# Notebook: a minibinder against phosphoribosylglycinamide formyltransferase

The target is phosphoribosylglycinamide formyltransferase from Opitutae, possibly one domain of it. The enzyme works in purine biosynthesis. Every structure here is a computed model, and every verdict on binding comes from calculation rather than experiment.

Target sequence: MKLGFLASHGGSNMQAIIDQCLSGAIEGKPVILICNNPNAIAVERARDAQLTVEILNERTHADQDQLDRQMEKSLLEAGVDLVVLAGYMKKIGPTTLSTFSNRILNIHPSLLPKFGGQGMFGIRVHEAVVAAGESQSGATVHLIDNGYDQGKIIRQAMLKVDTSDTPAILQKRVLELEHILYPNTIAKIASGKIKLSVT

Starting binder sequence: SKEKIKELLDQMLPKLEKKFGGQLSDEQFKQIEKILYKKANEYRIVDSDGEDNEEDNVEFVFEYALRLVRKFLKKRRRR

Modelled complex:
Amino acid sequence: MKLGFLASHGGSNMQAIIDQCLSGAIEGKPVILICNNPNAIAVERARDAQLTVEILNERTHADQDQLDRQMEKSLLEAGVDLVVLAGYMKKIGPTTLSTFSNRILNIHPSLLPKFGGQGMFGIRVHEAVVAAGESQSGATVHLIDNGYDQGKIIRQAMLKVDTSDTPAILQKRVLELEHILYPNTIAKIASGKIKLSVT
Amino acid sequence: SKEKIKELLDQMLPKLEKKFGGQLSDEQFKQIEKILYKKANEYRIVDSDGEDNEEDNVEFVFEYALRLVRKFLKKRRRR
């Protein structure tokens, strides 16, 4: 199974997945990173792991439809079977969404459907969880079908929210959980234990 | 339940010791055991229906243990 990553910044989830591919825990091969920020840490991580790196942003393609077609082309030419979002902050265009239907994964740092939707990203998710007095939080791996957090839920991991958790502490705890859940879910997809199907 | 988590850890700890026992001190191994018992109570993997998946929870705890071992081995190499 060939993996194509999309990232904007650190790419720590991408790194966790690459590590599990190298160890053999994932029956998969990381092949490409598409990133919108040429100076992102994710770019350095991908190059160190000998992935193809492609920068796609408004400077490379001013027309969003052309950017979308180039993204699709690059993923197809790399032979990508599964697209893995690892902190990608841009919307995925309709051409790429259509071609990779049921083959685009994302991870969200909450127990979806709670604390999802527009504006719910990064620390804001954990601020909302703490402010609401939730006893549980976690992370959700789901499909992307419209460029947002609205696709089919594949797997979740839950953790107990501690009374001493600040949003920053909770964010770190959930990120540790993501680094295990996301690679483990991809491993099950690659082995056929989880099948990506619309039905 | 706490009993089920303890049983899972008791099955996995000998596997960790077999794989890494010569690379970690007894004190380091005890620290890993303590952290694993604590984290196994904090985390669980559920399917889309909210049901616990025992196999997934075993794999989850084991992967967390491997990350801890690599962290301790990295600290040892700095000397």
């Amino acid at each position: 199974m060939k993996l194509g990553f999309l990232a904007s910044h650190g790419g720590s989830n991408m790194q966790a997945i690459i590590d599990q591919c190298l160890s053999g825990a994932i029956e998969g091969k990381p092949v490409i990173l598409i990133c919108n920020n040429p100076n992102a840490i994710a770019v350095e991580r991908a190059r160190d792991a000998q992935l193809t790196v492609e920068i796609l942003n408004e400077r490379t393609h001013a027309d969003q439809d052309q950017l979308d077609r180039q993204m699709e082309k690059s993923l197809l030419e790399a032979g990508v079977d599964l697209v893995v979002l690892a902190g990608y902050m841009k919307k995925i265009g309709p051409t790429t969404l259509s071609t990779f239907s049921n083959r685009i994964l994302n991870i969200h740092p909450s127990l979806l459907p709670k604390f999802g939707g527009q504006g719910m990203f990064g620390i804001r998710v954990h601020e909302a969880v703490v402010a609401a007095g939730e006893s549980q939080s976690g992370a959700t791996v789901h499909l992307i079908d419209n460029g947002y957090d609205q696709g089919k839920i594949i797997r979740q991991a839950m953790l107990k929210v501690d009374t001493s958790d600040t949003p920053a502490i909770l964010q770190k705890r959930v990120l540790e959980l993501e680094h295990i859940l996301y690679p483990n879910t991809i491993a099950k997809i690659a082995s056929g234990k989880i099948k990506l199907s619309v039905t | 339940s706490k009993e089920k988590i303890k049983e899972l850890l008791d099955q996995m700890l000998p596997k960790l010791e077999k794989k890494f026992g010569g690379q970690l001190s007894d004190e380091q191994f005890k620290q890993i055991e303590k952290i694993l018992y604590k984290k196994a109570n904090e985390y669980r993997i559920v399917d889309s229906d909210g049901e616990d998946n025992e196999e997934d929870n075993v794999e989850f705890v084991f992967e967390y243990a491997l990350r801890l071992v690599r962290k301790f081995l990295k600290k040892r190499r700095r000397r």

The binder is a 79-residue minibinder. Helices 1 and 2 lead into a short strand around residues 43 to 46, then a loop, then the long helix 3. The starting design has no confidently modelled position on the target, so its contacts cannot be read. Each mutant below is built on the current lead and compared with it.

## 1. Y43W + D56S

This mutant carries Y43W in the strand and D56S at the start of helix 3. The pair appears to improve predicted binding to the target, and it becomes the current lead. A pose can now be read: W43 lies against the target's L159, E176, L177 and I180, while S56 only grazes the target's R155. What Y43 and D56 did before is unknown. The likely gain is tryptophan's large aromatic surface against a mostly greasy patch, though the two mutations are not separated.

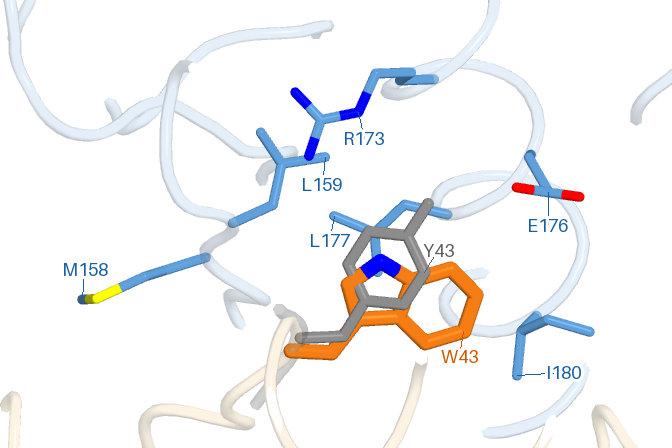
Close-up of Y43W, old side chain gray and new one orange, with the target's L159, E176, L177 and I180 among the residues in blue. In every panel, a dashed line is a polar contact in that particular model; the text follows the consensus of the predictions, so the two can differ.

## 2. E42T + R70K

Here E42T sits at the end of helix 2 and R70K in helix 3. The complex is likely no different in tightness from the current lead, which stays. E42 forms a salt bridge with the target's R173; T42 gives that up but pairs backbone to backbone with the target's K160. R70 lightly touches the target's Q20 and S23, and K70 keeps only the Q20 touch. The new backbone pairing may offset the lost charge attraction.

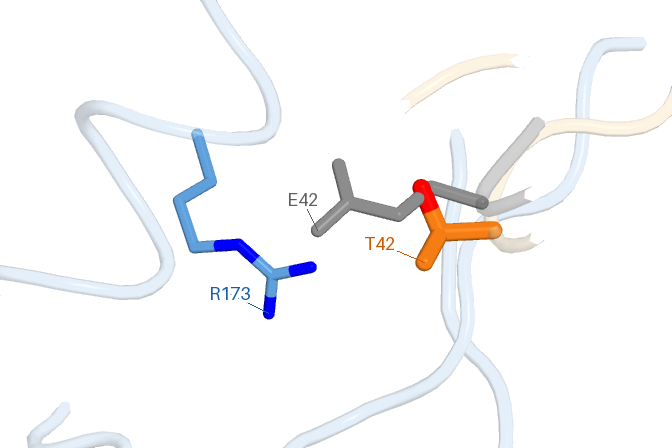
Close-up of E42T, with the target's R173.

## 3. R67Y + R70F

Both mutations fall in helix 3, R67Y and R70F. Predicted affinity for the target goes up, and this mutant becomes the current lead. R67 hydrogen-bonds to the target's H179 and rests on H179 and I180; Y67 rests on Q20 and I180 instead. R70 makes only a light touch, whereas F70 packs against the target's D19, L22 and S23. The binder's K74 also gains a salt bridge with D19. Aromatic surface probably suits this area better than two flexible charged chains, but the pair shares the credit.

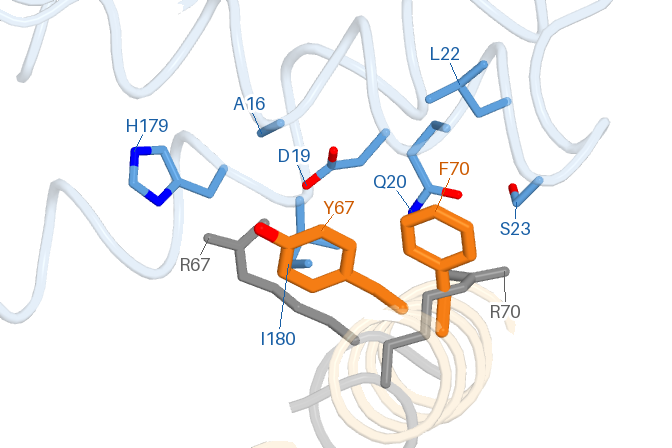
Close-up of R67Y and R70F, with the target's D19, Q20, L22, S23, H179 and I180 among those drawn.

## 4. V46F + S48E

V46F is in the strand and S48E in the loop after it. In the model, the interaction with the target is strengthened, and the mutant becomes the current lead. V46 pairs backbone to backbone with the target's Q156. F46 keeps that pairing, adds a hydrogen bond from its backbone to R155, and packs on Q156 and M158. S48 grazes I154, while E48 forms a salt bridge with the target's K188. Y67 loses its contact with Q20. Added bulk and an opposite charge both plausibly help; neither is isolated.

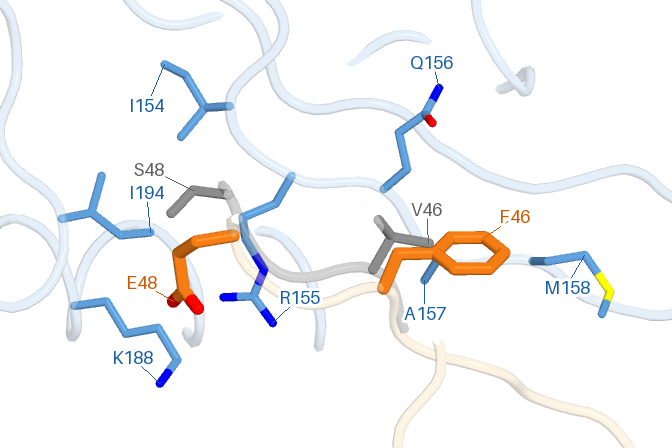
Close-up of V46F and S48E, with the target's R155, Q156, M158 and K188 among those drawn.

## 5. G22S + Y64F

G22S is in helix 1 and Y64F in helix 3. Together they appear to impair predicted binding, so the current lead stays. Position 22 has no steady target contact before or after. Y64 packs on the target's I180, and F64 packs on I180 and E176, which looks like no loss. Elsewhere, F46 loses its backbone hydrogen bond to R155 and Y67 loses its packing on A16. Those losses may matter, but the contacts do not show which mutation causes them.

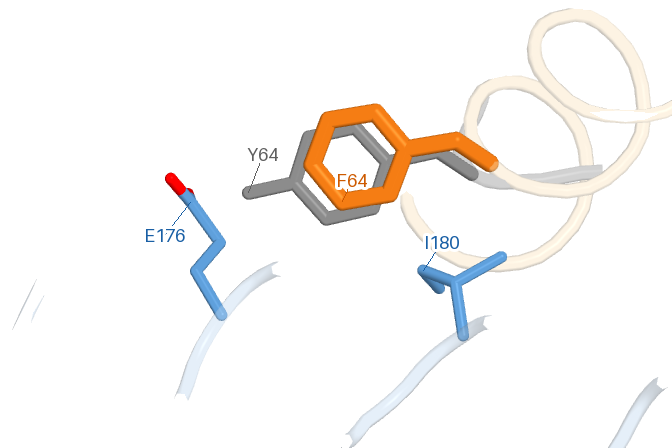
Close-up of Y64F, with the target's E176 and I180.

## 6. W43F + F70R

This mutant joins W43F in the strand to F70R in helix 3. The complex is likely much looser than with the current lead, which stays. W43 packs on the target's E176, L177 and I180; F43 reaches L159 and L177 only. F70 covers D19, L22 and S23, while R70 keeps just S23. New salt bridges form from the binder's E48 to K152 and from E59 to K188, yet I45 loses its packing on R155, F46 its backbone bond to R155, and E63 its hydrogen bond to N184. The smaller ring and the lost aromatic probably leave greasy surface less well covered.

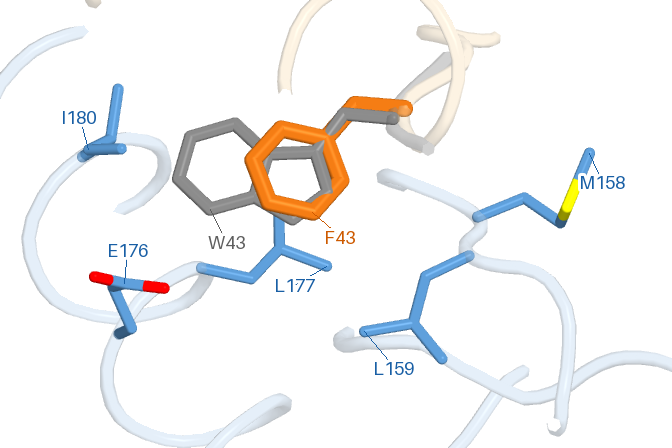
Close-up of W43F, with the target's L159, E176, L177 and I180 among those drawn.

## 7. F60L

A single mutation this time, F60L, near the start of helix 3. Predicted affinity for the target goes down sharply, and the current lead stays. F60 packs on five target residues: A157, L177, I180, L181 and N184. With L60 the model no longer settles on a confident pose, so no new contacts can be read. Leucine is greasy too, so the likely shortfall is its smaller size and missing aromatic ring. With nothing else changed, the loss belongs to this position.

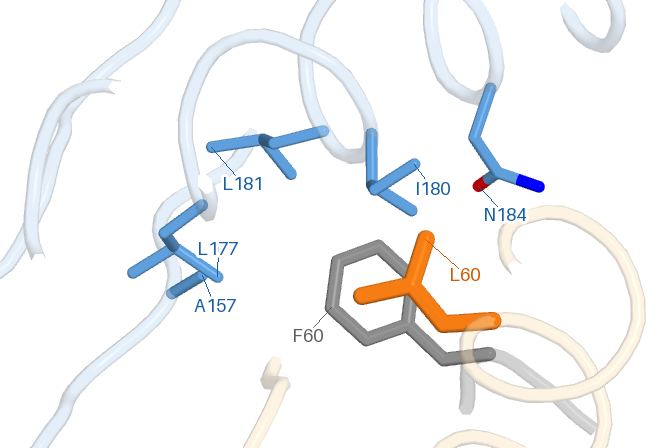
Close-up of F60L, with the target's A157, L177, I180, L181 and N184.

## 8. E42L + Y67R

E42L is at the end of helix 2 and Y67R in helix 3. In this mutant the modelled interaction is greatly weakened, and the current lead stays. E42 pairs with the target's K160 through the backbone and forms a salt bridge with R173; Y67 packs on A16, D19 and I180. No confident pose remains to show what replaces them. Leucine offers R173 no polar partner, which may contribute, but the share due to each mutation is unknown.

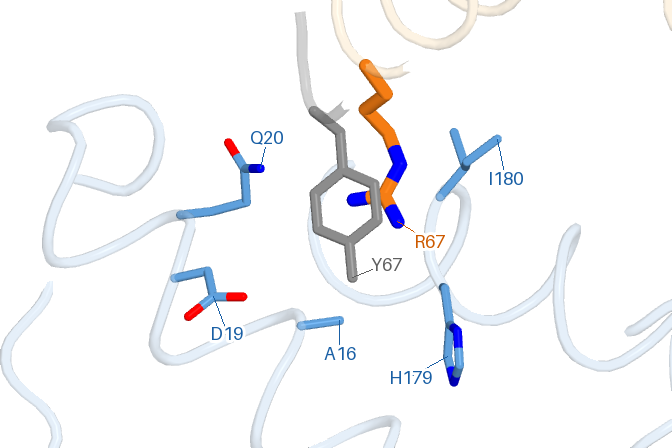
Close-up of Y67R, with the target's A16, D19, Q20, H179 and I180.

## 9. E48V + Y64F

E48V changes the loop, and Y64F returns in helix 3. The pair appears to impair predicted binding, leaving the current lead in place. E48 holds a salt bridge with the target's K188; V48 only brushes I153 and I154. F64 packs on I180 just as Y64 does. The binder's D47 gains a salt bridge with R155, while F46 loses its backbone bond to the same residue. Swapping a charged partner of K188 for an uncharged side chain is a likely part of the cost.

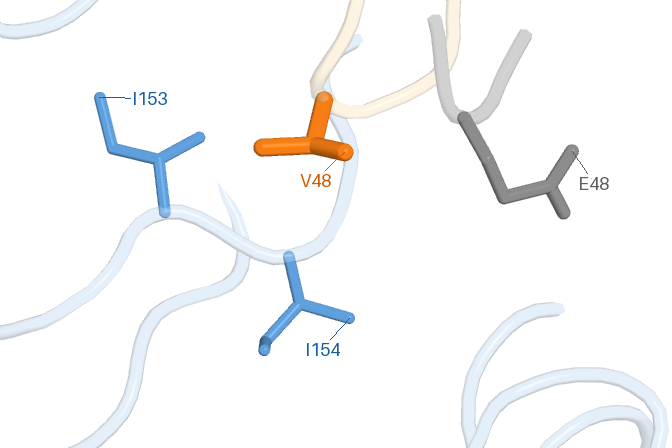
Close-up of E48V, the old binder laid onto the new pose, with the target's I153 and I154.

## 10. E48D + Y67I

E48D is in the loop and Y67I in helix 3. The complex is likely looser than with the current lead, which stays. D48 has the same charge as E48 but no steady target contact, so the salt bridge with K188 is gone. Y67 packs on A16, D19 and I180; I67 keeps only I180. W43 gains packing on L159, without rescuing the prediction. Both new side chains are smaller, and probably cover or reach less.

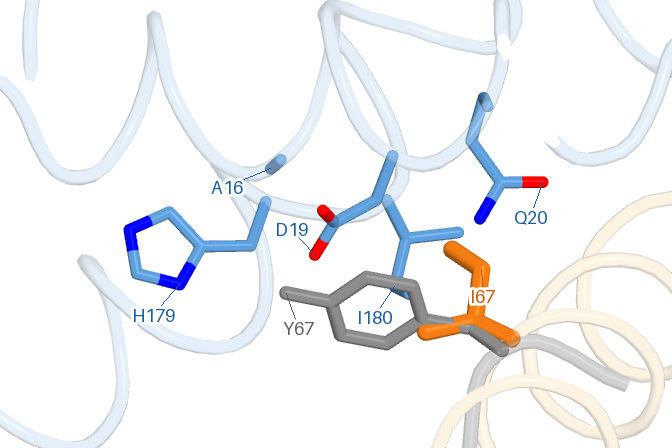
Close-up of Y67I, with the target's A16, D19, Q20, H179 and I180.

## 11. R44Y + F70L

R44Y lies in the strand and F70L in helix 3. Predicted affinity goes down by a large margin, and the current lead stays. R44 pairs backbone to backbone with the target's M158 and packs on it, while F70 covers D19, L22 and S23. The mutant has no confident pose, so the contacts cannot say which change does the damage. Leucine's smaller, non-aromatic side chain may be one factor.

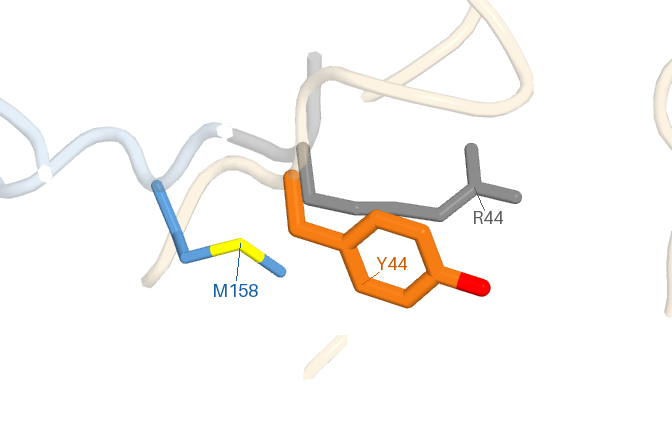
Close-up of R44Y, with the target's M158.

## 12. P14D + N41S

P14D sits in helix 1 and N41S in helix 2. In the model, the interaction with the target is strengthened, and this mutant becomes the current lead. Position 14 has no steady target contact either way. N41 has none, but S41 makes a hydrogen bond from its backbone to the target's K160. W43 also gains packing on L159, and Y67 a hydrogen bond to D19. The extra polar contacts may explain the gain, though not which mutation brings them.

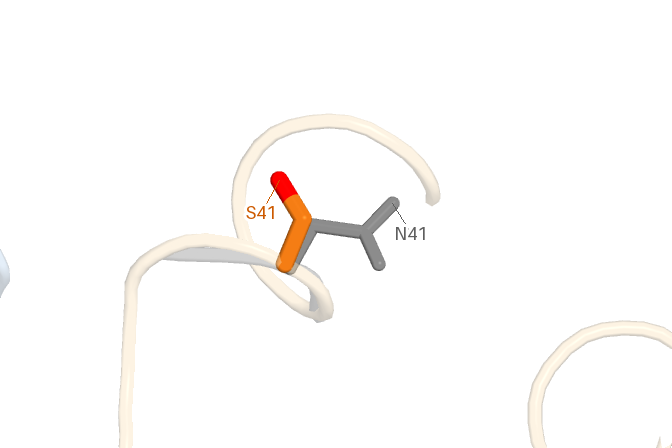
Close-up of N41S, with no target residue close enough to be drawn.

## 13. I45L + Y64R

I45L is in the strand and Y64R in helix 3. The pair appears to have no effect on predicted binding, and the current lead stays. I45 packs on the target's R155 and A157; L45 keeps R155 only. Y64 and R64 both pack on I180. Arginine's long carbon chain can plausibly stand in for tyrosine's ring here.

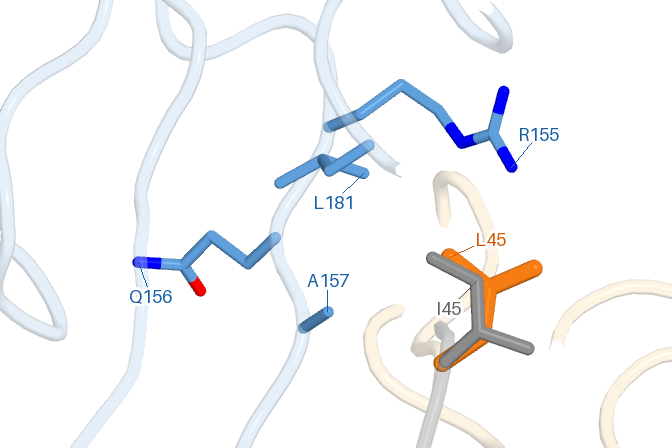
Close-up of I45L, with the target's R155, Q156, A157 and L181.

## 14. R44T

Only the strand changes, through R44T. The complex is likely tighter than with the current lead, and the mutant takes its place. T44 keeps both of R44's contacts, the backbone pairing with the target's M158 and the packing on it. F46 gains packing on A157. That is little to explain the gain; a smaller, uncharged side chain may simply fit more easily.

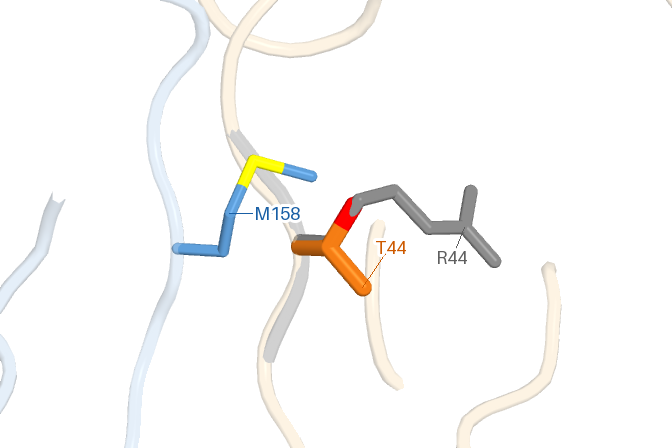
Close-up of R44T, with the target's M158.

## 15. E42Q + Y64V

E42Q is at the end of helix 2 and Y64V in helix 3. Predicted affinity goes up, and this mutant becomes the current lead. E42 bonds to R173 but also sits near the target's D162, which carries the same negative charge. Q42 keeps the backbone pairing with K160 and a hydrogen bond to R173. V64 still packs on I180, while F46 loses A157. Relief from the repulsion at D162 is a likely reason, but Y64V changes alongside it.

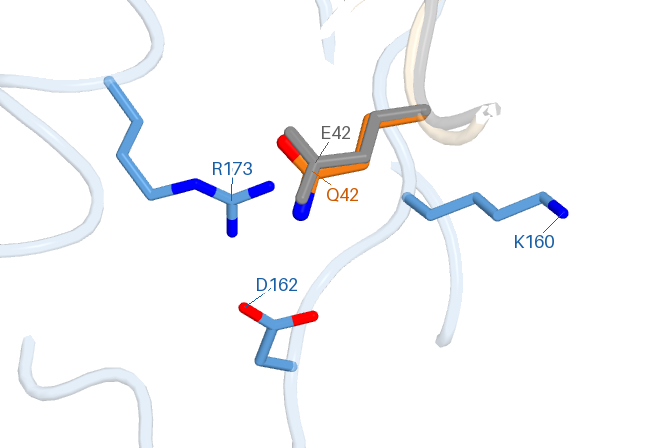
Close-up of E42Q, with the target's K160, D162 and R173.

## 16. Y67K + F70A

Both mutations are in helix 3, Y67K and F70A. The modelled interaction with the target is preserved, and the current lead stays. This is surprising. Y67 packs on A16, D19 and I180 and hydrogen-bonds to D19; K67 only skims H179 and I180. F70 covers D19, L22 and S23, while A70 touches nothing steadily. K74 loses its salt bridge with D19, and E63 gains packing on I180. The contacts do not explain why so much can go at no predicted cost.

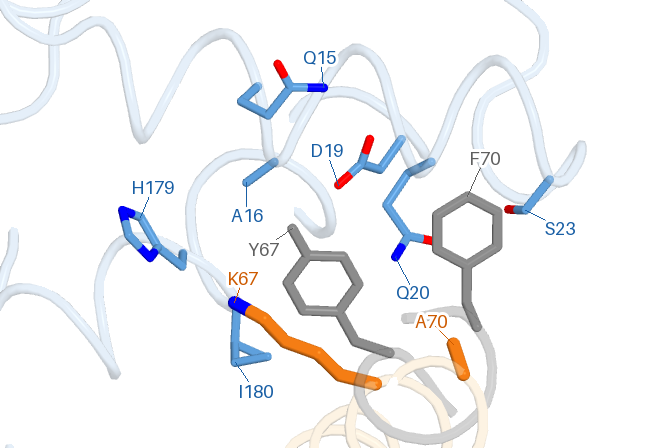
Close-up of Y67K and F70A, with the target's A16, D19, S23, H179 and I180 among those drawn.

## The overall best

The best design is the E42Q + Y64V mutant. It is predicted to be far better than the start, with a confidently modelled interface.

Final binder sequence: SKEKIKELLDQMLDKLEKKFGGQLSDEQFKQIEKILYKKASQWTIFDEDGEDNEESNVEFVFEVALYLVFKFLKKRRRR

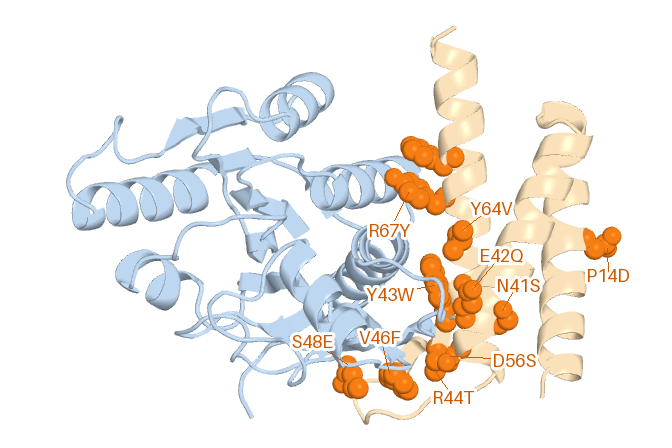
The whole final complex, target pale blue and binder pale orange, with side chains that differ from the start as orange spheres.

## What this target wants from a binder

The predictions favor a strand laid beside the target's 155 to 160 stretch, with helix 3 covering the greasy surface around L177 and I180. Position 60 has the clearest lesson: phenylalanine matters, and leucine alone is very costly. Position 43 favors tryptophan, though both of its tests come in pairs. Position 44 favors small threonine over arginine, a result that stands on its own.

Position 42 seems to want a neutral polar side chain: glutamine can bond to R173 without repelling D162. Threonine is tolerated in a pair, while leucine appears in a heavily losing one. At 46, phenylalanine arrives in a winning pair, adding packing to the strand's backbone bonds. At 48, glutamate looks preferable to valine or aspartate, again only from pairs; in the final model it packs on I194.

Position 64 needs only something to rest on I180: valine and arginine both serve, although phenylalanine sits in two losing pairs. Aromatics at 67 and 70 enter with a gain, and several replacements accompany losses, yet lysine and alanine together cost nothing, so their value remains uncertain. Above all, the predictions advise against trimming the aromatics at 43 and 60.